A protein surface that mixes oily and charged side chains asks two things of a partner: shapes that cover the oily patches, and polar groups that compensate the charges for any water they lose. The site considered here, on a plasmid stabilization protein from the Microgenomates group, posed this problem across a largely helical face, where aromatic rings lay among lysines, arginines and glutamates. All structures and binding outcomes described here were computed, and none was measured in an experiment.

Target sequence: MRINYHQTFKKNFRKRITPHENIVKRFEERLELFLNGPKNPILRDHALVGKRINLRAFSMTGDIRVVYFIKGNELYLLDIGTHPQVY

Starting binder, an 85-residue miniprotein: MSPLLRISIVIHGILARKIPAKARNKMVDILMDSPTPKELAKAIRESPYRKDFADILKLMLNDPKIMASLSDDEKKVLRYLYDNV

Here is the predicted structure of the unmutated complex.
């Protein structure tokens, strides 16, 4: 599965994730779980309701989630952050 | 997870620990904008951060804990990057 990074994801990954080695490691773990099967319950994968009908989110840590969609065999990472930051 | 993506995420973790924020942000962009080992090696060589990346790659190659965590294909990508930056 090919991964595409939106500019918003890149900006917020730099700002929110890369300063913290422990959070980078959690991102690695959760992305691996997601790529192996997004149905794993720990991911709490869910659709985002309302104007963002085709968007989904999965959890990295308690409040940090990744916003994404899939089209064909491509994963589009759109944003990453806490609930107030991404919703 | 592709071998390059795994290596890139390990590098991101080391950047968090060892590189000041200003340089780190630019190095993160290089990692995320380079989809193949060849393109990443080229981007590193052409950047002001070639030495920083080379030091990190050498640190990874010399860390038994990191090396034990990598698959054979991931080790090949790491060695390619070190040899070609």
């Amino acid at each position: 599965m090919r991964i595409n990074y939106h500019q918003t994801f890149k900006k917020n990954f730099r700002k929110r994730i890369t300063p913290h080695e422990n959070i980078v490691k959690r991102f690695e773990e959760r992305l691996e779980l997601f790529l192996n099967g997004p149905k794993n319950p720990i991911l709490r994968d869910h659709a985002l309701v309302g104007k963002r009908i085709n968007l989904r989110a999965f959890s990295m840590t308690g409040d940090i989630r990744v916003v994404y969609f899939i089209k064909g065999n491509e994963l589009y990472l759109l944003d990453i952050g806490t609930h107030p930051q991404v919703y | 997870m592709s071998p390059l993506l795994r290596i890139s995420i390990v590098i991101h973790g080391i950047l968090a620990r060892k590189i000041p924020a200003k340089a780190r942000n630019k190095m993160v962009d290089i990692l995320m904008d380079s989809p193949t080992p060849k393109e990443l090696a080229k981007a590193i060589r052409e950047s002001p951060y070639r030495k920083d990346f080379a030091d990190i790659l050498k640190l990874m190659l010399n860390d038994p804990k990191i090396m034990a965590s990598l698959s054979d294909d991931e080790k090949k990508v790491l060695r390619y990057l070190y040899d070609n930056v």

The binder met the site mainly through its first two helices. A script chose each swap and applied it to the template, meaning the best design up to that point, against which the mutant was then judged.

## Val28 to Tyr

In the binder's second helix, Val28 rested against the target's Arg14 and Thr18. The Tyr28 mutant was predicted to bind far worse. It could not be placed reliably on the target, so its contacts were unknown. A phenol ring may simply have been too large for the space that valine filled.

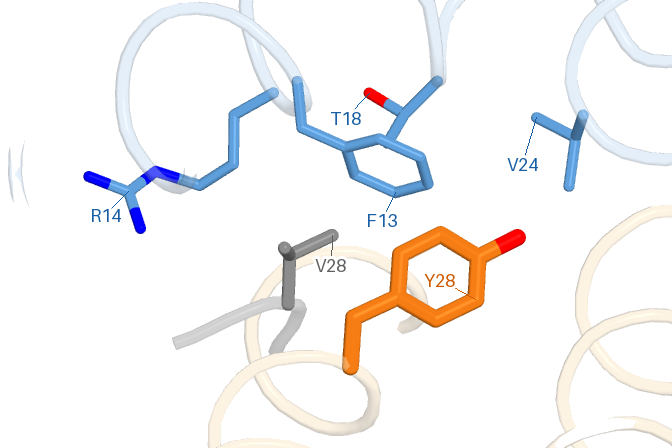
Val28 to Tyr near the target's Phe13, Arg14, Thr18 and Val24, with the old side chain in gray, the new one in orange and target residues in blue. Each close-up shows one of several predicted models, with close polar atoms joined by dashes; a bond that most other predictions lack is treated as absent in the text.

## Val28 to Met

The same valine, beside the target's Arg14 and Thr18, was next exchanged for a flexible, unbranched side chain. Carrying Met28, the binder was expected to bind far worse than the template. Again no dependable complex emerged. Tyrosine and methionine both reach farther than valine, which suggested that this position needed a compact residue.

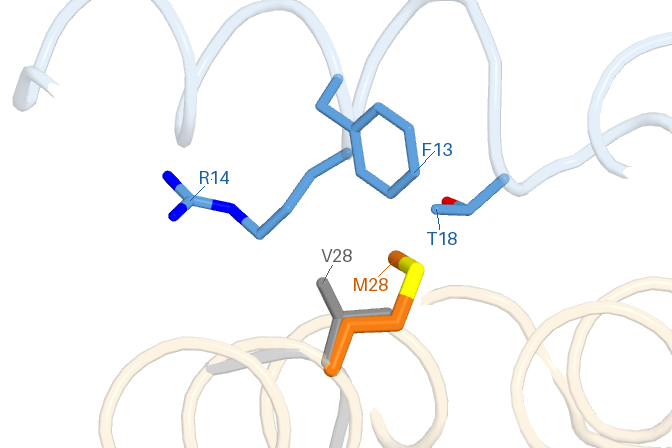
Val28 to Met, laid onto the earlier design's pose, with the target's Phe13, Arg14 and Thr18.

## Gly13 to Arg

Gly13, in the binder's first helix, only grazed the target's Glu21 and Val24. What the swap to Arg produced in the model was tighter binding, and this mutant became the template. The arginine lay along the target's Glu21, Val24 and Lys25, although the binder's Arg24 lost touch with Thr18 and its Asp29 no longer nestled against Arg14. The long side chain probably covered surface that glycine had left bare, while bringing positive charge near the target's glutamates.

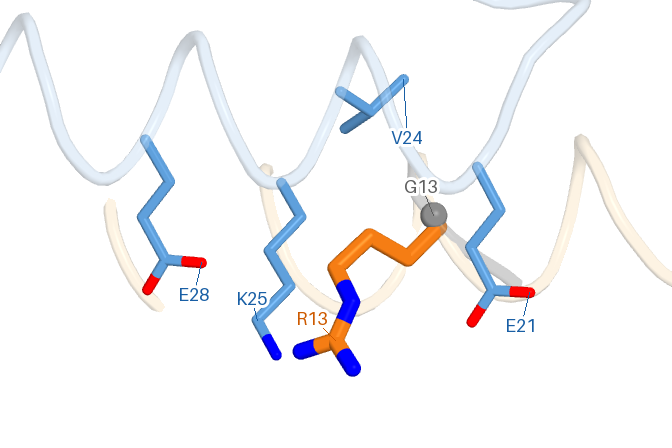
Gly13 to Arg, with the target's Glu21, Val24, Lys25 and Glu28.

## Phe53 to Trp

Phe53, in the binder's fourth helix, had no lasting contact with the target. The calculation for Trp53 indicated essentially unaltered binding, and the template was retained. The larger ring also stayed clear of the target, presumably too remote to matter.

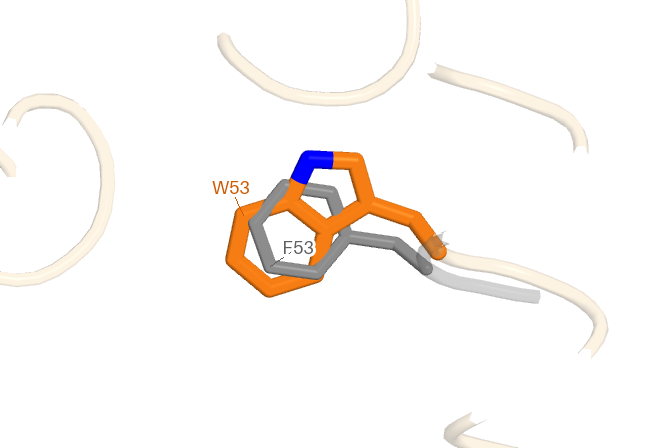
Phe53 to Trp, with no target residue near enough to be drawn.

## Met32 to Phe

From the second helix, the binder's Met32 reached a largely aromatic cluster formed by the target's Tyr5, Phe9, Lys10 and Phe13. Put simply, Phe32 made the binder stick less tightly in the prediction. The ring touched the same residues, and the binder's Arg24 even regained the target's Thr18, so the contacts did not explain the loss. In this template, a rigid ring may have fitted less comfortably than a pliable methionine.

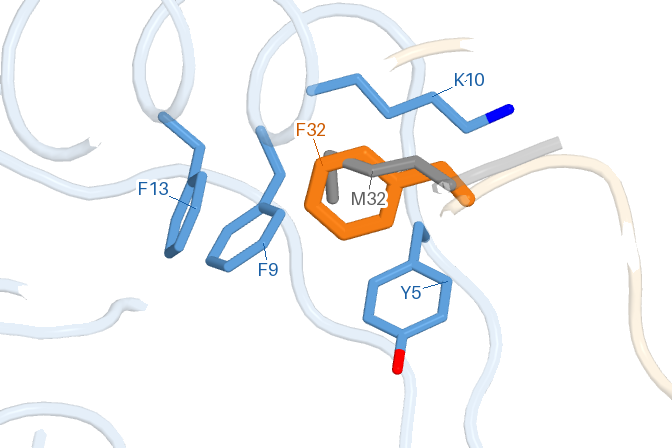
Met32 to Phe, with the target's Tyr5, Phe9, Lys10 and Phe13.

## Arg24 to Gln

Arg24, also in the binder's second helix, leaned on Pro19 in a loop of the target. The Gln24 mutant was predicted to bind much more weakly. Its position on the target was left unresolved. Glutamine is both shorter and uncharged, and either difference could have been responsible.

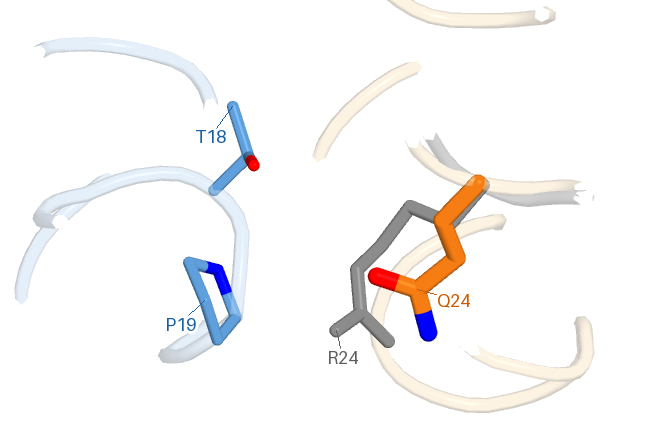
Arg24 to Gln, laid onto the earlier design's pose, with the target's Thr18 and Pro19.

## His12 to Met

His12, in the binder's first helix, sat against the ring of the target's Phe13. With Met12, the binder was computed to bind better than the template, and the swap was carried forward alongside Arg13. Methionine kept the contact with Phe13, while the binder's Arg24 and Asp29 settled back against the target's Thr18 and Arg14, respectively. A flexible, nonpolar side chain probably suited the phenyl ring better than a polar imidazole, and may have let the second helix seat more closely.

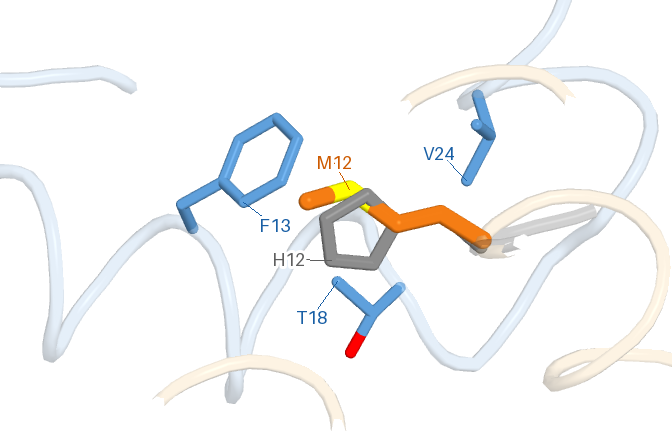
His12 to Met, with the target's Phe13, Thr18 and Val24.

## Ala16 to Gln

One helical turn along, the binder's Ala16 was tucked against the target's His20 and Glu21. The predicted result of the swap to Gln was far weaker binding. Glutamine touched Pro19 and Glu21 instead, while the binder's Arg13 parted from Glu21 and its Arg24 from both Thr18 and Pro19. The longer side chain seemed to act as a wedge, disturbing contacts on both helices.

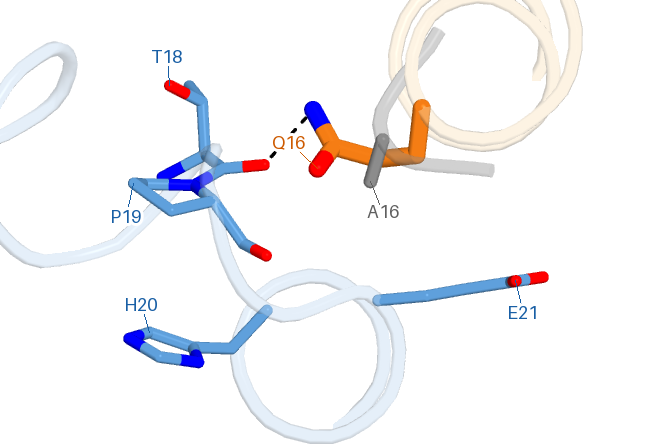
Ala16 to Gln, with the target's Thr18, Pro19, His20 and Glu21.

## Met32 to Gly

This swap removed the binder side chain that lay among the target's Tyr5, Phe9, Lys10 and Phe13. For Gly32, the model gave severely impaired binding. No trustworthy arrangement of the two proteins was found. Glycine would have left the aromatic cluster uncovered and may also have loosened the helix.

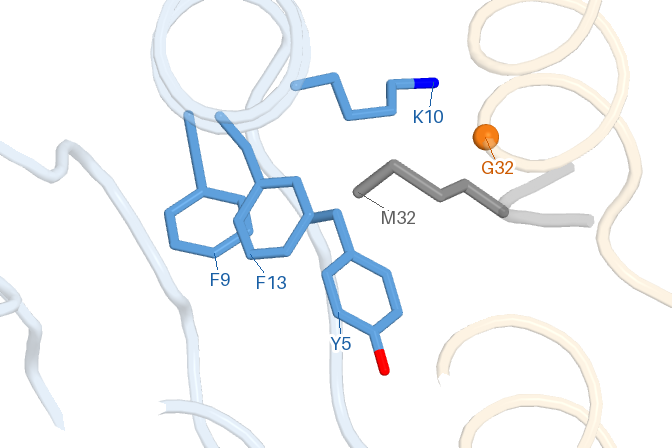
Met32 to Gly, with the target's Tyr5, Phe9, Lys10 and Phe13.

## Met1 to Glu

The binder's Met1, in the loop at its N-terminus, lay against the target's Leu31 and Glu32. In short, Glu1 was expected to make the binder hold on far less tightly. The mutant had no well-defined bound position. A carboxylate would have been a poor partner for leucine and may have been repelled by Glu32.

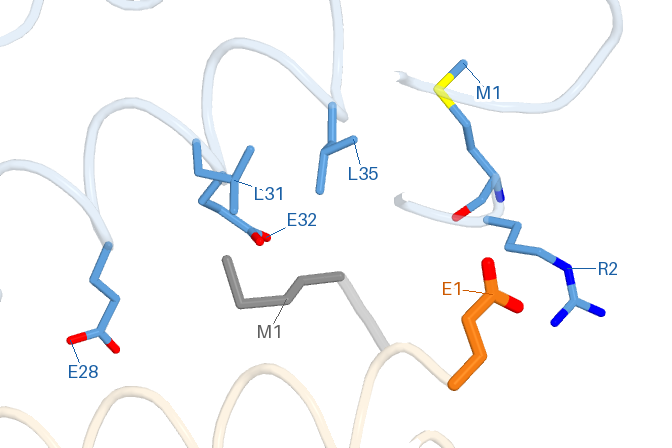
Met1 to Glu, laid onto the earlier design's pose, with nearby target residues including Glu28, Leu31, Glu32 and Leu35.

## Leu15 to Met

Although Leu15 belonged to the binder's first helix, it made no persistent contact with the target. The Met15 mutant was predicted to bind about equally well and was not kept. Methionine did not engage the target either, and exchanging similar nonpolar residues here apparently mattered little.

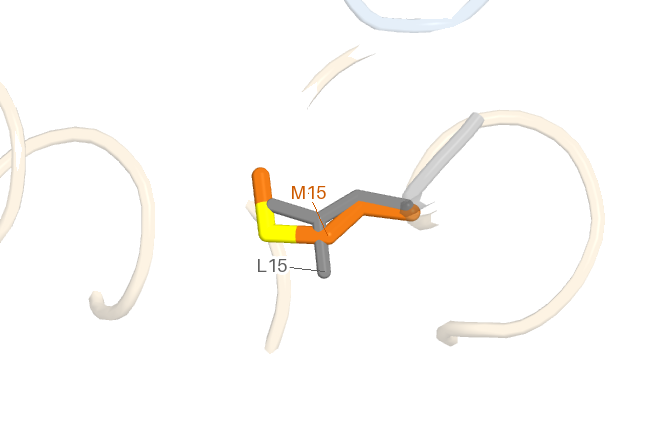
Leu15 to Met, with no target residue within drawing range.

## Asp29 to Trp

Asp29, in the binder's second helix, lay against the target's Arg14 and formed a salt bridge with it. Bearing Trp29, the binder was modelled as binding far worse than the template. The indole still touched Arg14, but the salt bridge was gone, and the binder's Arg24 lost the target's Thr18. Contact alone appeared to be no substitute for charge pairing, though the added bulk could also have contributed.

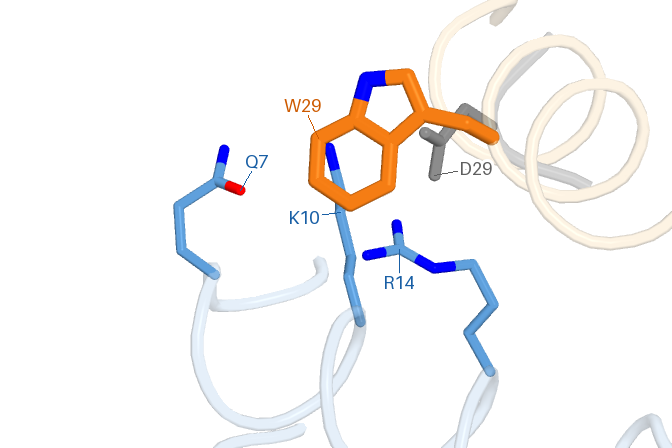
Asp29 to Trp, with the target's Gln7, Lys10 and Arg14.

## Met32 to Phe in the Met12 template

This swap was repeated now that the binder carried Met12, with Met32 still touching the target's Tyr5, Phe9, Lys10 and Phe13. What Phe32 produced this time was roughly unaltered predicted binding, so methionine stayed. The ring again met the same partners. Because binder positions 12 and 32 both touched the target's Phe13, Met12 may have accommodated the ring more readily than His12 had, although the contacts did not show how.

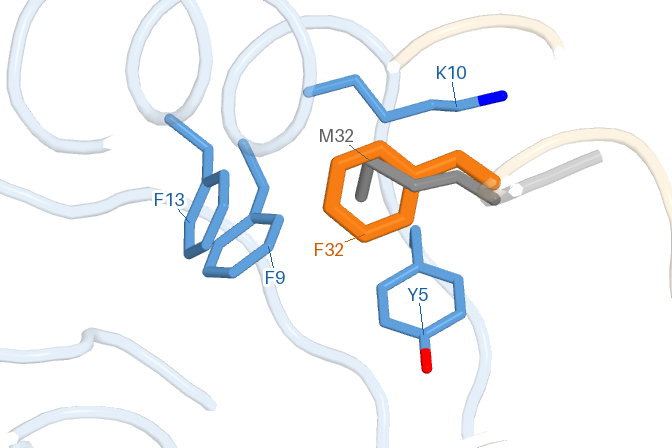
Met32 to Phe in the later template, with the target's Tyr5, Phe9, Lys10 and Phe13.

## Arg13 to Asn

In this template, the binder's Arg13 ran along the target's Glu21, Val24 and Lys25 and formed a salt bridge with Glu28, despite lying near the like charge of Lys25. The computed outcome for Asn13 was greatly impaired binding. The mutant could not be docked with any assurance. Like the original glycine, asparagine lacked both the reach and the charge of arginine, which probably worked together here.

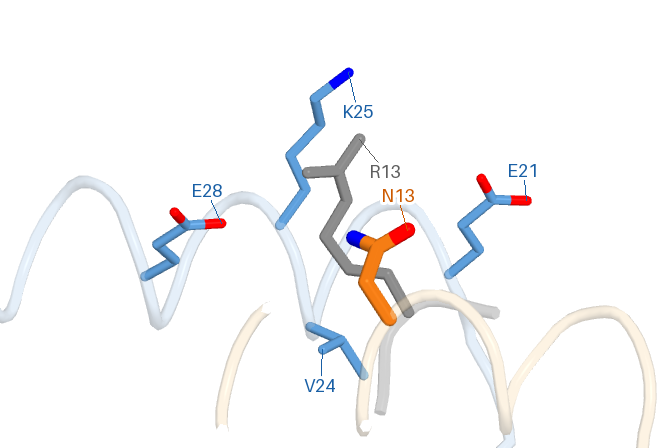
Arg13 to Asn, with the target's Glu21, Val24, Lys25 and Glu28.

## Ala16 to Gly

This swap took away the binder methyl group that rested on the target's His20 and Glu21. In plain terms, Gly16 loosened the binder's predicted grip. Glycine merely brushed the target's Thr18 and Pro19. Taken with the glutamine mutant, this suggested a shallow niche about the size of a methyl group, though alanine's stronger preference for helices may also have counted.

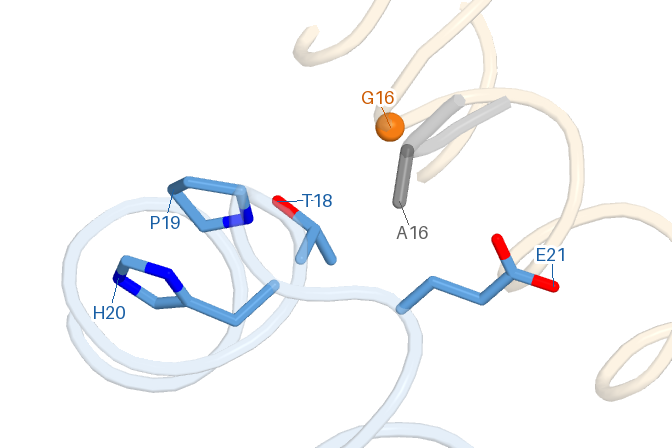
Ala16 to Gly, with the target's Thr18, Pro19, His20 and Glu21.

## Ile9 to Phe

Ile9, in the binder's first helix, contacted the target's Phe27 and Glu28. The Phe9 mutant was predicted to bind better, and it became the template. The ring kept both partners and extended to the target's Leu31. This hydrophobic patch apparently had room for a broader side chain, and an aromatic neighbor may have suited Phe27.

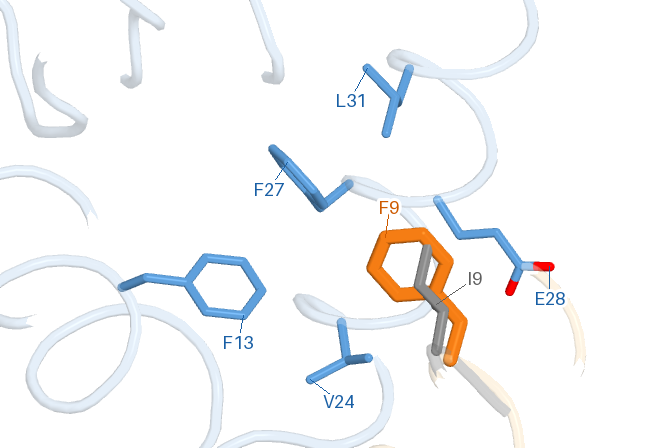
Ile9 to Phe, with the target's Phe13, Val24, Phe27, Glu28 and Leu31.

## Lys38 to Glu

Lys38, in the binder's third helix, had no regular partner on the target. Carrying Glu38, the binder was expected to bind much like the template, which remained in place. Glutamate found no partner either, so the reversed charge was probably too distant to be felt.

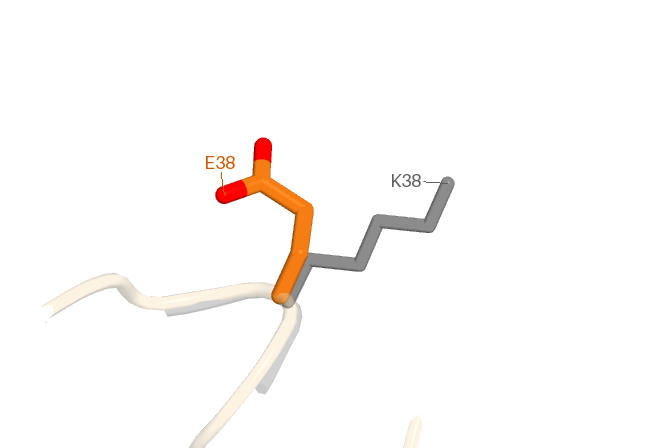
Lys38 to Glu, with no target residue close enough to appear.

## Leu57 to Phe

Leu57 lay in the binder's fourth helix, away from the target. The swap to Phe left predicted binding about the same and was not adopted. The ring likewise made no sustained contact, which probably explained the lack of effect.

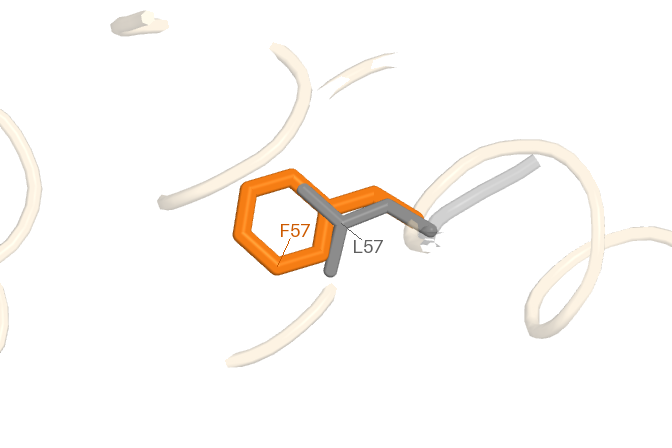
Leu57 to Phe, with no target residue nearby to draw.

## The resulting design

The best design combined Gly13 to Arg, His12 to Met and Ile9 to Phe, all in the first helix. It was predicted to bind far better than the starting binder, with a confidently modelled interface.

Final sequence: MSPLLRISFVIMRILARKIPAKARNKMVDILMDSPTPKELAKAIRESPYRKDFADILKLMLNDPKIMASLSDDEKKVLRYLYDNV

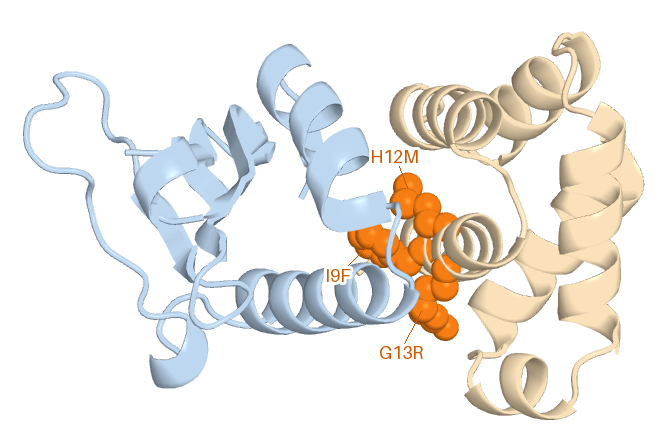
The whole final complex, with the target in pale blue, the binder in pale orange and the side chains that differ from the start as orange spheres.

## What the target asked of a binder

The predictions favored nonpolar cover for the target's hydrophobic patches: phenylalanine at binder position 9 against Phe27 and Leu31, and methionine at 12 against Phe13, at 32 in the aromatic cluster, and at 1 beside Leu31. Phenylalanine at 32 was at best neutral.

Around these patches, they favored long or oppositely charged side chains. The binder's Arg13 reached the target's Glu28, its Asp29 paired with Arg14, and its Arg24 lay over Thr18 and Pro19. Further salt bridges joined the binder's Arg6 to Glu28 and Glu32, its Arg17 to Glu21 and its Asp33 to Lys10, though no mutant tested them. Where the fit seemed close, compact residues were preferred: alanine at 16 and valine at 28.

The changes to avoid, by these predictions, were longer side chains at 16 or 28, glycine at 16 or 32, an acid at 1, shorter neutral residues at 13 or 24, and a bulky ring in place of the charge at 29. The swaps tried away from the interface, at 15, 38, 53 and 57, made little predicted difference.